# A minibinder against a BlaI/MecI/CopY family regulator

Let's begin with a phenylalanine. It sits on a helix near the end of the target chain, right beside a tyrosine, and offers a binder a broad, oily ring to gather around. The target is a BlaI/MecI/CopY family transcriptional regulator from Holdemanella, or possibly one domain of it, and our binder is a helical minibinder of 92 residues.

Target sequence: MKYIQFTKKENEIMDILWKHDVAMSANDIKLASKDLSINTIQQTLQKLLEIKYINVAGIGQNKKAITRLYRPVISEAEYVNSFIGEDTRAKISAYFVEHTDD

Starting binder: SVRERIRRAARELYRLAAGPDAEEDEEAANQLFEILLSLRRQNPRLANLFERLFRELARSPEWRSKRRSSSSGLSKSFAKAFGRKFKERLSQ

Predicted complex (target, then binder):
């Protein structure tokens, strides 16, 4: 199975979600981000939700309203593993796993 | 350039694992370069993960102690340990 390559914004949000092993609201993500606006975060979360890379894992509360809490559907390991080509896997195995002498 | 940065990173990884007294091994460094280049071309996150795990092992107190004692540094033991570490990380 092959996953899409993330845009810069998608990468930043997925990095935050994968690092903080907890379900996070858009505001939680905003606080962890240096340069993304809440509007951009909401938009990007909507896209990631639609393609099923994240899901709504719970309900939380901010100051005024109930909010969605998001978690990744795919692990970072699963995501990166999908991009490794067969030739690259063979090189890594030969050099690191089955290597005897140079 | 990107290619030059990757080649420099590969040499640094080799030296880190092999230690300051180890002989230069151009072939080993070139093999690391080819692997890093392939990973980066497939997804930069792969290359970053590879480098991070490699440095983590090479800098570990356990490996540094072995390397300083009598080990060649980029020995079969290091390669096997890193291969397991990388494989395990990708299996999570």
């Amino acid at each position: 199975m092959k996953y899409i390559q993330f845009t810069k914004k998608e990468n930043e949000i997925m990095d935050i979600l994968w690092k903080h092993d907890v379900a996070m609201s858009a505001n939680d993500i905003k606080l962890a981000s240096k340069d993304l606006s809440i509007n951009t975060i909401q938009q990007t979360l909507q896209k990631l939700l639609e393609i099923k890379y994240i899901n709504v894992a719970g309900i939380g509360q901010n100051k005024k309203a109930i909010t969605r809490l998001y978690r990744p559907v795919i692990s970072e390991a699963e995501y990166v593993n999908s991009f490794i080509g067969e030739d690259t896997r063979a090189k890594i195995s030969a050099y690191f796993v089955e290597h005897t002498d140079d | 350039s990107v290619r030059e940065r990757i080649r420099r990173a590969a040499r640094e990884l080799y030296r880190l694992a092999a230690g300051p007294d180890a002989e230069e091994d151009e072939e080993a460094a070139n093999q690391l370069f080819e692997i890093l280049l392939s990973l980066r071309r497939q997804n930069p996150r792969l290359a970053n993960l590879f480098e991070r795990l490699f440095r983590e092992l090479a800098r570990s107190p356990e490996w540094r102690s072995k390397r300083r004692s009598s080990s060649s540094g980029l020995s079969k033991s290091f390669a096997k340990a890193f291969g397991r570490k990388f494989k395990e990380r990708l299996s999570q």

Nothing here is measured in a lab: every structure is a prediction, and every effect is judged by calculation.

That phenylalanine is the target's F96, and at the start, binder helices 2, 3 and 5 converge on it. Helix 2 also runs along the target's Y95, I92, K91 and T88. Farther on, helix 3 meets a hydrophobic patch of target V80, F83 and I84, bordered by the acidic D15 and E76. Each mutant carries one or two substitutions in the binder, and we compare it with the best design so far, the incumbent.

## Around the target's F96 and V80

We start with N43->Q and F50->I, a pair predicted to weaken binding greatly. In the incumbent, N43 lies in the loop after helix 2, against target F83, while F50 on helix 3 leans on target F96. The mutant cannot be placed on the target with confidence, so we have no new contacts to read. A longer amide may crowd the loop, or isoleucine may fall short of the ring.

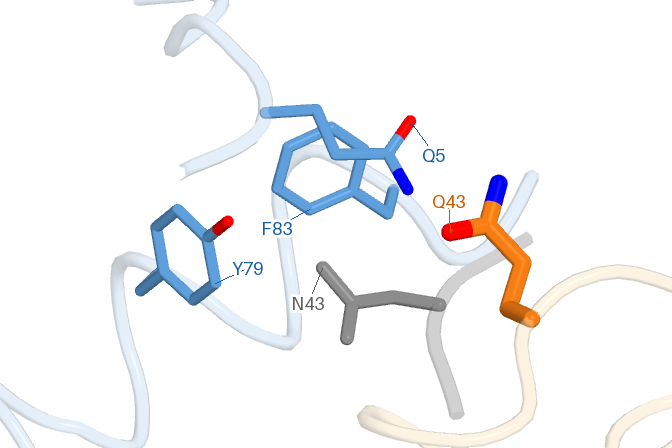
The binder substitution N43->Q near target Q5, Y79 and F83, with the old side chain in gray, the new one in orange and target residues in blue. Dashes in these pictures mark polar contacts in a single prediction; the text follows the consensus of the predictions, so the two can differ.

Now take F82->L alone, on helix 5. The calculation strongly disfavors it. F82 rests against target F96, and with leucine in its place no reliable complex emerges. Leucine is still hydrophobic, so I infer that the size and flat face of the ring matter, either for meeting F96 or for holding the binder's helices together.

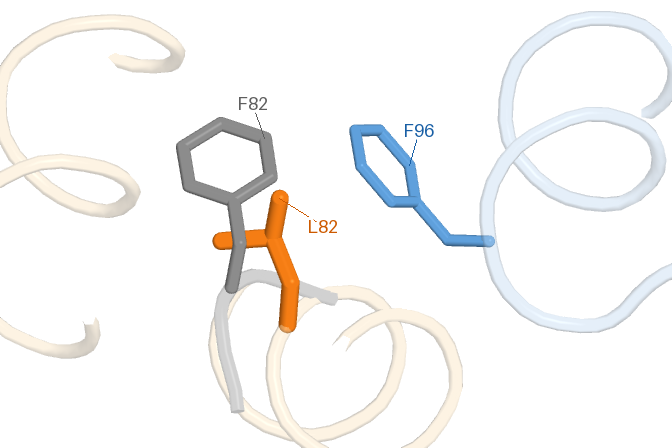
The binder substitution F82->L beside target F96.

Combine L49->M with F82->L, and the modelled interaction again gets much weaker. L49, on helix 3, only grazes target V80, and the mutant has no dependable pose. Since F82->L has this effect by itself, we learn only that methionine does not make up for it.

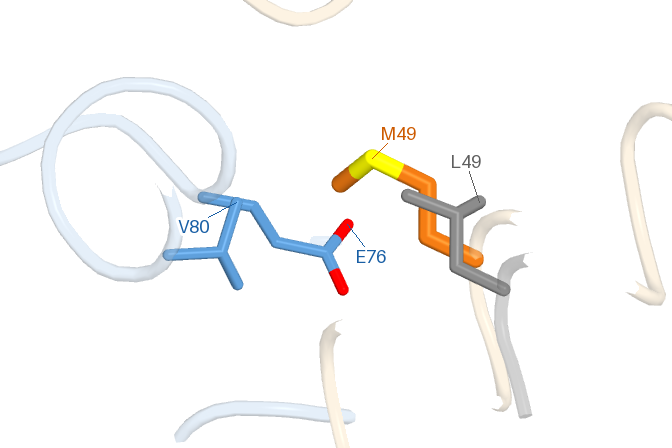
The binder substitution L49->M near target E76 and V80.

Next come R45->K and L46->I on helix 3, predicted to impair binding severely. R45 forms salt bridges with target D15 and E76, hydrogen-bonds to N11, and lies against W18, Y79 and V80. L46 nestles against target V80, F83 and I84. The mutant's placement is uncertain. Both changes look conservative, but lysine lacks arginine's flat fan of hydrogen-bond donors, and isoleucine branches closer to the backbone. Either could spoil the fit.

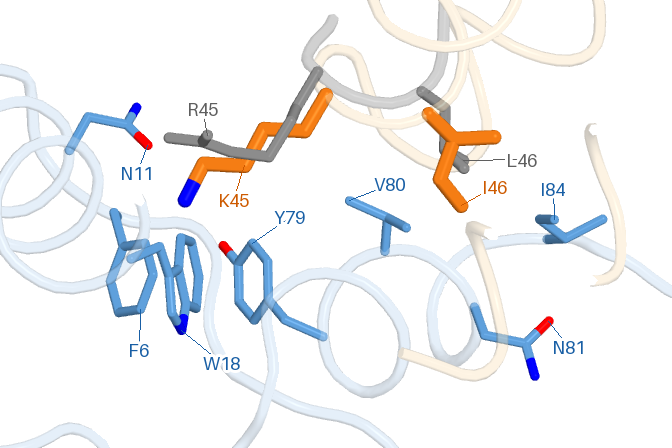
The binder substitutions R45->K and L46->I, laid onto the earlier design's pose, among target residues including N11, W18, Y79, V80 and I84.

## Along helix 2 and the turn into helix 3

With A9->R and A28->S, the modelled interaction gets stronger. Position 9, on helix 1, has no lasting target contact before or after. On helix 2, A28 merely brushes target Y95, whereas S28 hydrogen-bonds to it through both side chain and backbone. A small hydroxyl seems a good partner for that tyrosine, although an indirect contribution from the arginine remains possible. This mutant becomes the incumbent.

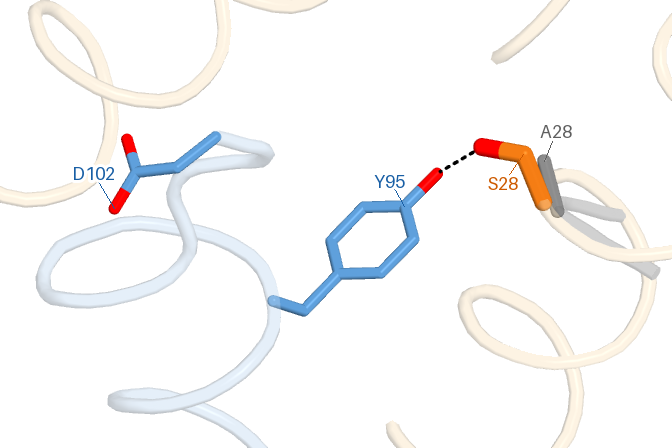
The binder substitution A28->S with target Y95 and D102.

A29->V together with F54->L is predicted to be deleterious. On helix 2, position 29 loses its faint touch on target Y95. On helix 3, F54 sits firmly against target F96, but leucine hardly reaches it, and binder F50 picks up target I92. Thinner cover over F96 is a plausible cause, though the valine may share the responsibility.

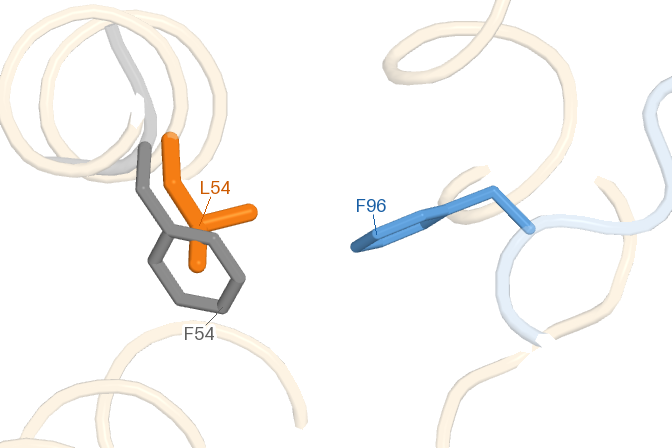
The binder substitution F54->L beside target F96.

The mutant with N43->T and R89->L is strongly disfavored by the calculation. In the loop, threonine keeps the contact with target F83 and adds a hydrogen bond to Q5. On helix 5, position 89 just skims target A77 with either side chain. Binder S38 trades a hydrogen bond with target K91 for one with T88, losing its packing there, and L49 settles onto target V80. These modest shifts do not explain so large a drop.

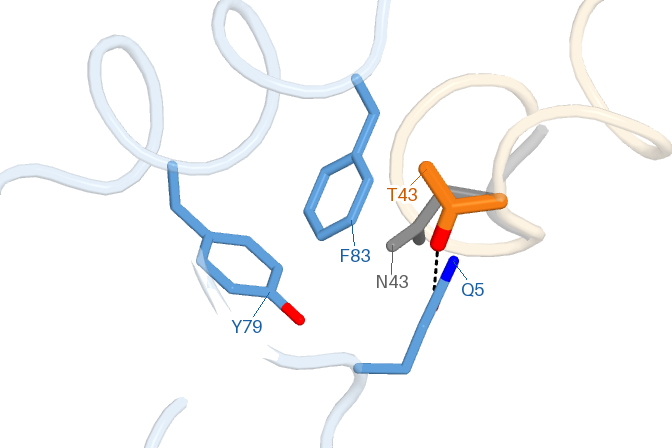
The binder substitution N43->T near target Q5, Y79 and F83.

What about I35->R, in the middle of helix 2? It is predicted to weaken binding drastically. I35 fits against target K91, I92 and Y95, and with arginine there is no trustworthy pose. The likely trouble is a long, charged side chain in a largely nonpolar slot, next to a lysine that is already positive.

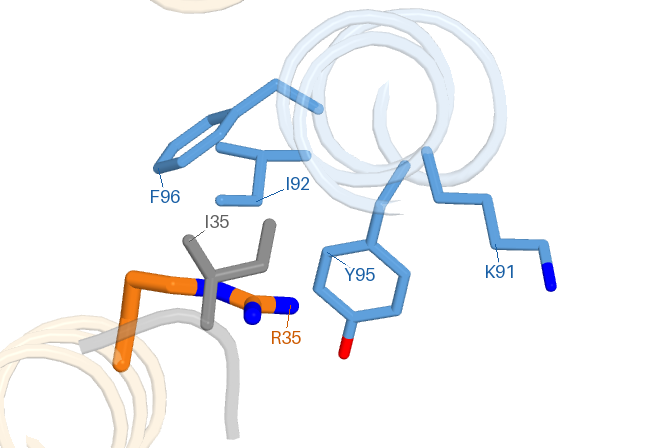
The binder substitution I35->R among target K91, I92, Y95 and F96.

P44->E, at the start of helix 3, is predicted to improve binding greatly. Neither residue makes a persistent contact with the target. Its neighbors do change: binder N43 gains a hydrogen bond to target Q5, and R45 now lies against target D15. Meanwhile, binder S38 loses its bond to target K91, and Q42 leaves target I84. Glutamate suits the positive end of a helix and frees the backbone from proline's ring, so it may help these neighbors settle, but that is an inference. We carry it forward in the new incumbent.

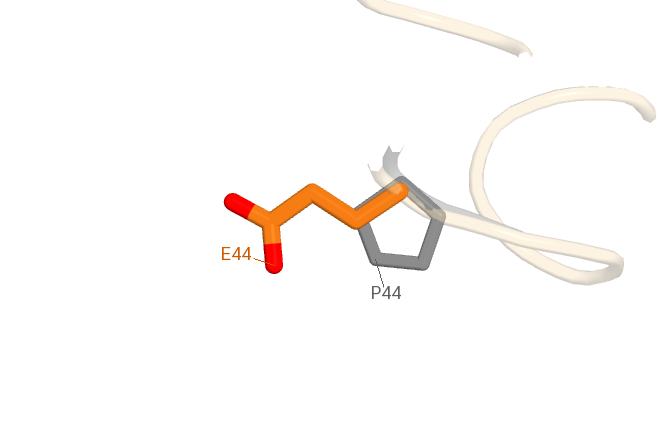
The binder substitution P44->E, with no target residue close enough to be drawn.

## The helix facing the target's Y95 and F96

On helix 5, A79->W with F82->V is predicted to be highly deleterious. Both original residues touch target F96, and the mutant finds no convincing placement. Valine removes the same ring that leucine did, which may be enough, while tryptophan could also overfill the space that alanine occupies.

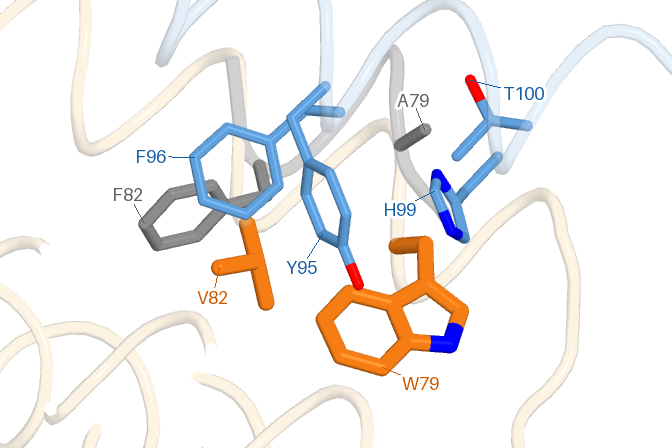
The binder substitutions A79->W and F82->V near target Y95, F96, H99 and T100.

For G83->Y and Q92->L, the modelled interaction gets weaker. Binder G83, on helix 5, scarcely meets target F96 and V97, while tyrosine spreads over both, along with target I92 and S93. At the binder's tail, position 92 swaps glancing contacts with target S75 and A77 for equally light ones with target N81 and R89. However, binder K80 loses its backbone hydrogen bond to target F96, and L90 comes off target N81. Perhaps the added bulk props helix 5 away from the surface.

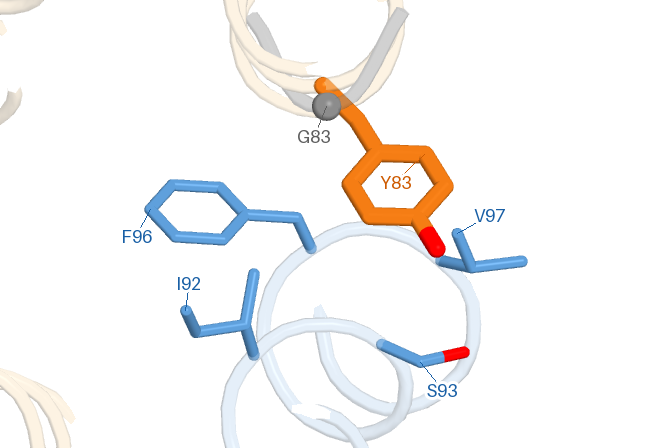
The binder substitution G83->Y against target I92, S93, F96 and V97.

L32->I and L74->I are together predicted to impair binding. Both leucines, one on helix 2 and one in a loop, press on target Y95, and both isoleucines nearly lose touch with it. Binder I35 also slips off Y95, and S28 loses its backbone bond there. New contacts elsewhere, such as binder F50 with target I92 and L90 with target I84, evidently do not compensate. Shape seems to matter around this tyrosine, since the atoms are the same and only the branching differs.

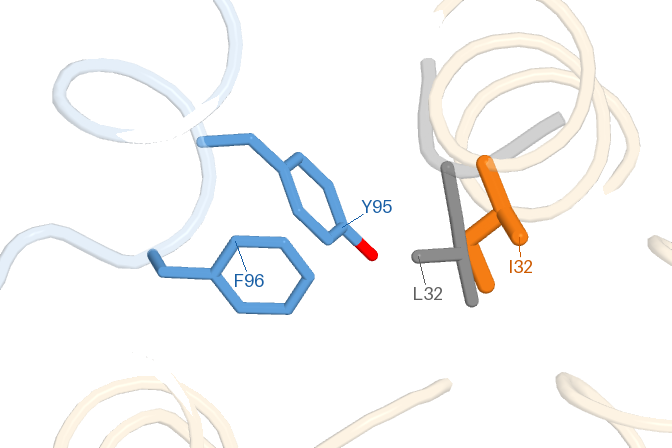
The binder substitution L32->I near target Y95 and F96.

## From the target's E76 to T88, and back to the aromatic pair

The calculation favors Q42->E with L49->F. At the end of helix 2, glutamate keeps glutamine's hydrogen bonds to target Q5, T88 and the backbone of G85, stays on F83, and adds packing against I84 and T88. On helix 3, phenylalanine covers target E76, A77 and V80, where leucine only grazed V80. Binder S38 regains its bond to target K91, L90 meets target I84, and Q92 bonds to target S75, although R89 loses a salt bridge with target E76. A carboxylate accepts hydrogen bonds well, and a larger ring can fill spare room, so either substitution could be responsible. Both enter the incumbent.

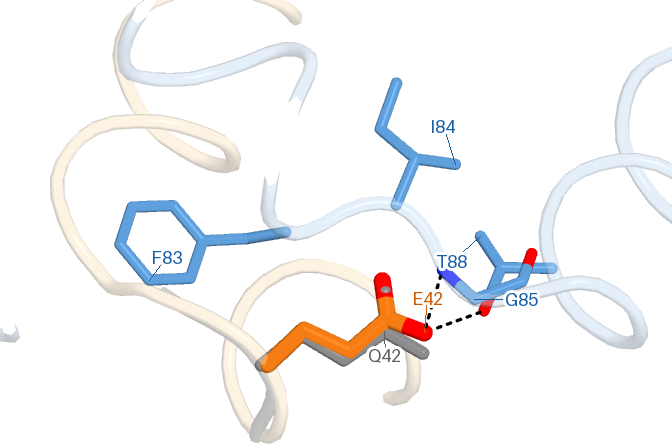
The binder substitution Q42->E with target F83, I84, G85 and T88.

Two changes on helix 2, S28->M and S38->T, are predicted to weaken binding. Methionine keeps the backbone bond to target Y95 but replaces serine's side-chain hydrogen bond with simple packing. Threonine preserves the contacts with target T88 and K91, yet binder E42 draws away from target F83 and I84. The missing hydroxyl may be the cost, or the extra methyl may nudge the helix.

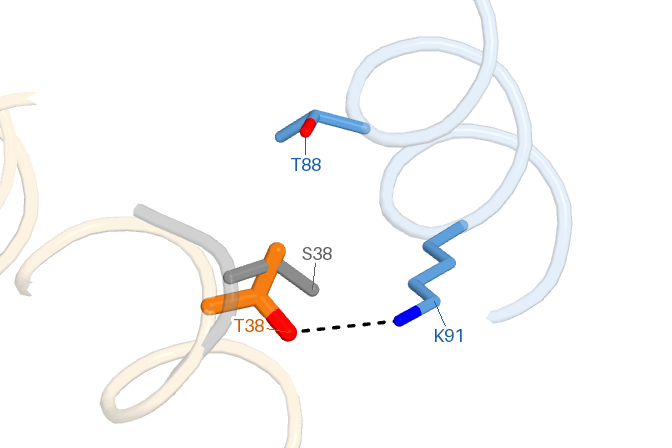
The binder substitution S38->T beside target T88 and K91.

Bring in Q31->W and N43->Y, and the modelled interaction gets far weaker. On helix 2, tryptophan lies on target Y95 as glutamine did. In the loop, tyrosine gives up the hydrogen bond to target Q5, but packs against Q5, Y79 and F83 and bonds to Y79 and the backbone of F6. Against that, binder L32 and the backbone of S28 lose their hold on target Y95, and E42 leaves target F83. I suspect the big rings make their contacts by displacing their neighbors.

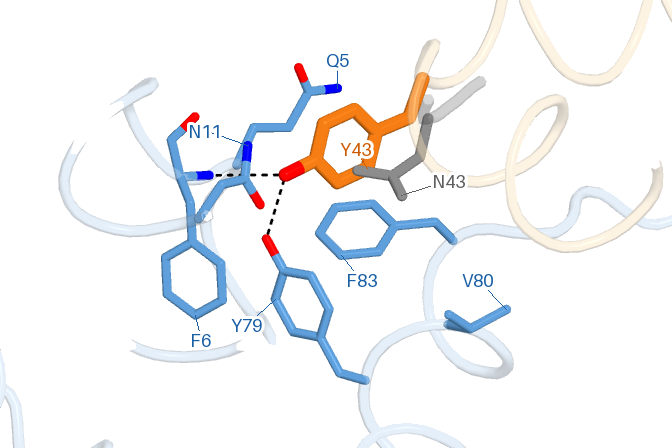
The binder substitution N43->Y among target residues including Q5, F6, Y79 and F83.

L46->V paired with G83->L is predicted to impair binding heavily. On helix 3, the shorter valine keeps target V80 and I84 but no longer reaches target F83, which also loses binder E42. On helix 5, leucine adds packing on target F96 where glycine hardly touched. Binder K76 gains target T100 and a salt bridge to D102, while Q92 loses its bond to target S75. An underfilled patch and a crowded helix are both reasonable explanations.

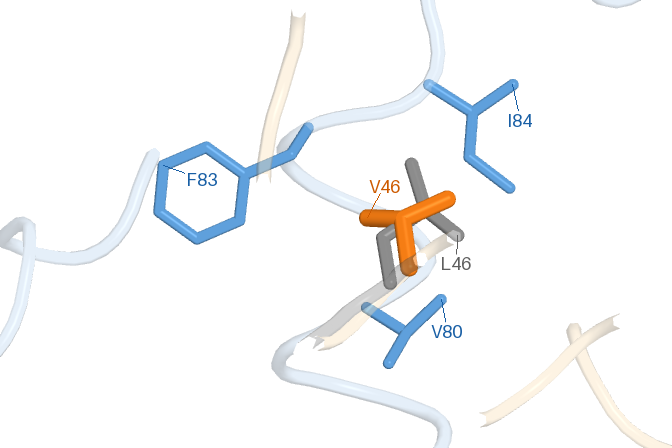
The binder substitution L46->V against target V80, F83 and I84.

F50->Y adds just a hydroxyl on helix 3, and it is predicted to be deleterious. The ring moves from target F96 to I92, while binder S28 and L32 lose their contacts with target Y95. A polar tip probably sits poorly in this hydrophobic cluster, and the disturbance appears to reach helix 2.

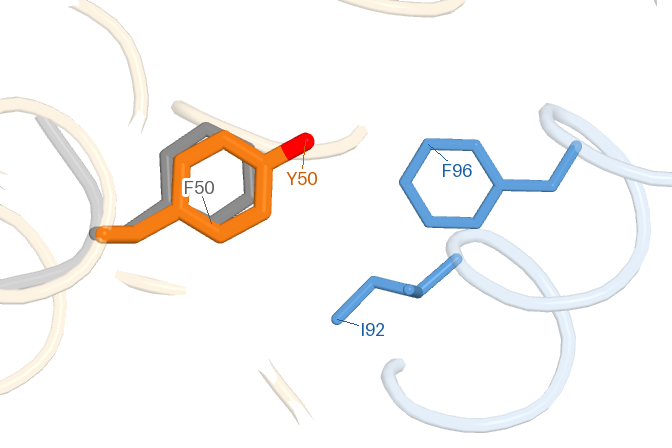
The binder substitution F50->Y near target I92 and F96.

K80->N, on helix 5, is predicted to be essentially neutral. Lysine rests on target H99. Asparagine keeps that contact and adds a hydrogen bond to the H99 backbone, plus a backbone-to-backbone bond with target F96. At this edge, the new bonds may simply replace bonds to water. The incumbent stays.

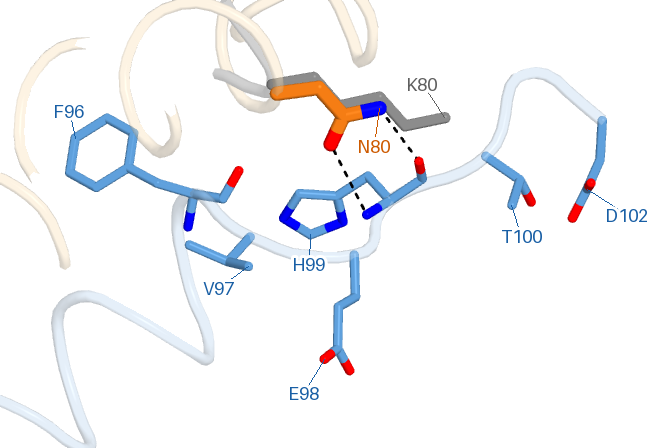
The binder substitution K80->N beside the target's tail, including F96, H99 and D102.

## The whole interface

The best design overall carries A9->R, A28->S, Q42->E, P44->E and L49->F. It is predicted to bind far better than the starting design, and its interface is modelled with confidence.

Final binder: SVRERIRRRARELYRLAAGPDAEEDEESANQLFEILLSLRRENERLANFFERLFRELARSPEWRSKRRSSSSGLSKSFAKAFGRKFKERLSQ

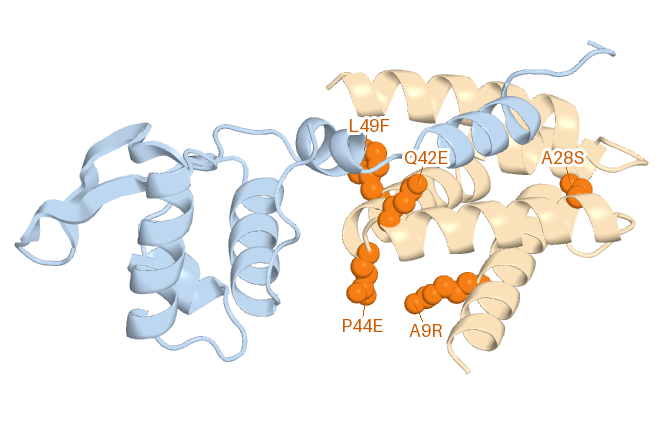
The whole final complex, with the target in pale blue, the binder in pale orange and the side chains that differ from the start as orange spheres.

So what does this target want? Around its F96, the predictions favor phenylalanines at binder positions 50, 54 and 82, with the clearest evidence at 50 and 82, and small residues at 79 and 83. Along the target's Y95 and I92, they favor a hydrophobic isoleucine at 35, leucines at 32 and 74, and a serine at 28 for hydrogen bonding.

Toward the other end, the favored binder has R45 reaching the target's D15 and E76, with R52 also pairing with E76. Its L46 and F49 cover the patch around target V80, E42 bonds to target G85 and T88, and a compact N43 meets target Q5. Glutamate is strongly preferred to proline at binder position 44, even without a target contact. Many of the other preferences come from paired substitutions, so hold them more loosely.

The predictions argue against shrinking the rings around target F96, putting charge or a hydroxyl into the hydrophobic core of the interface, and assuming that similar side chains are interchangeable. They also caution against bulk that gains contacts for one residue while its neighbors lose theirs.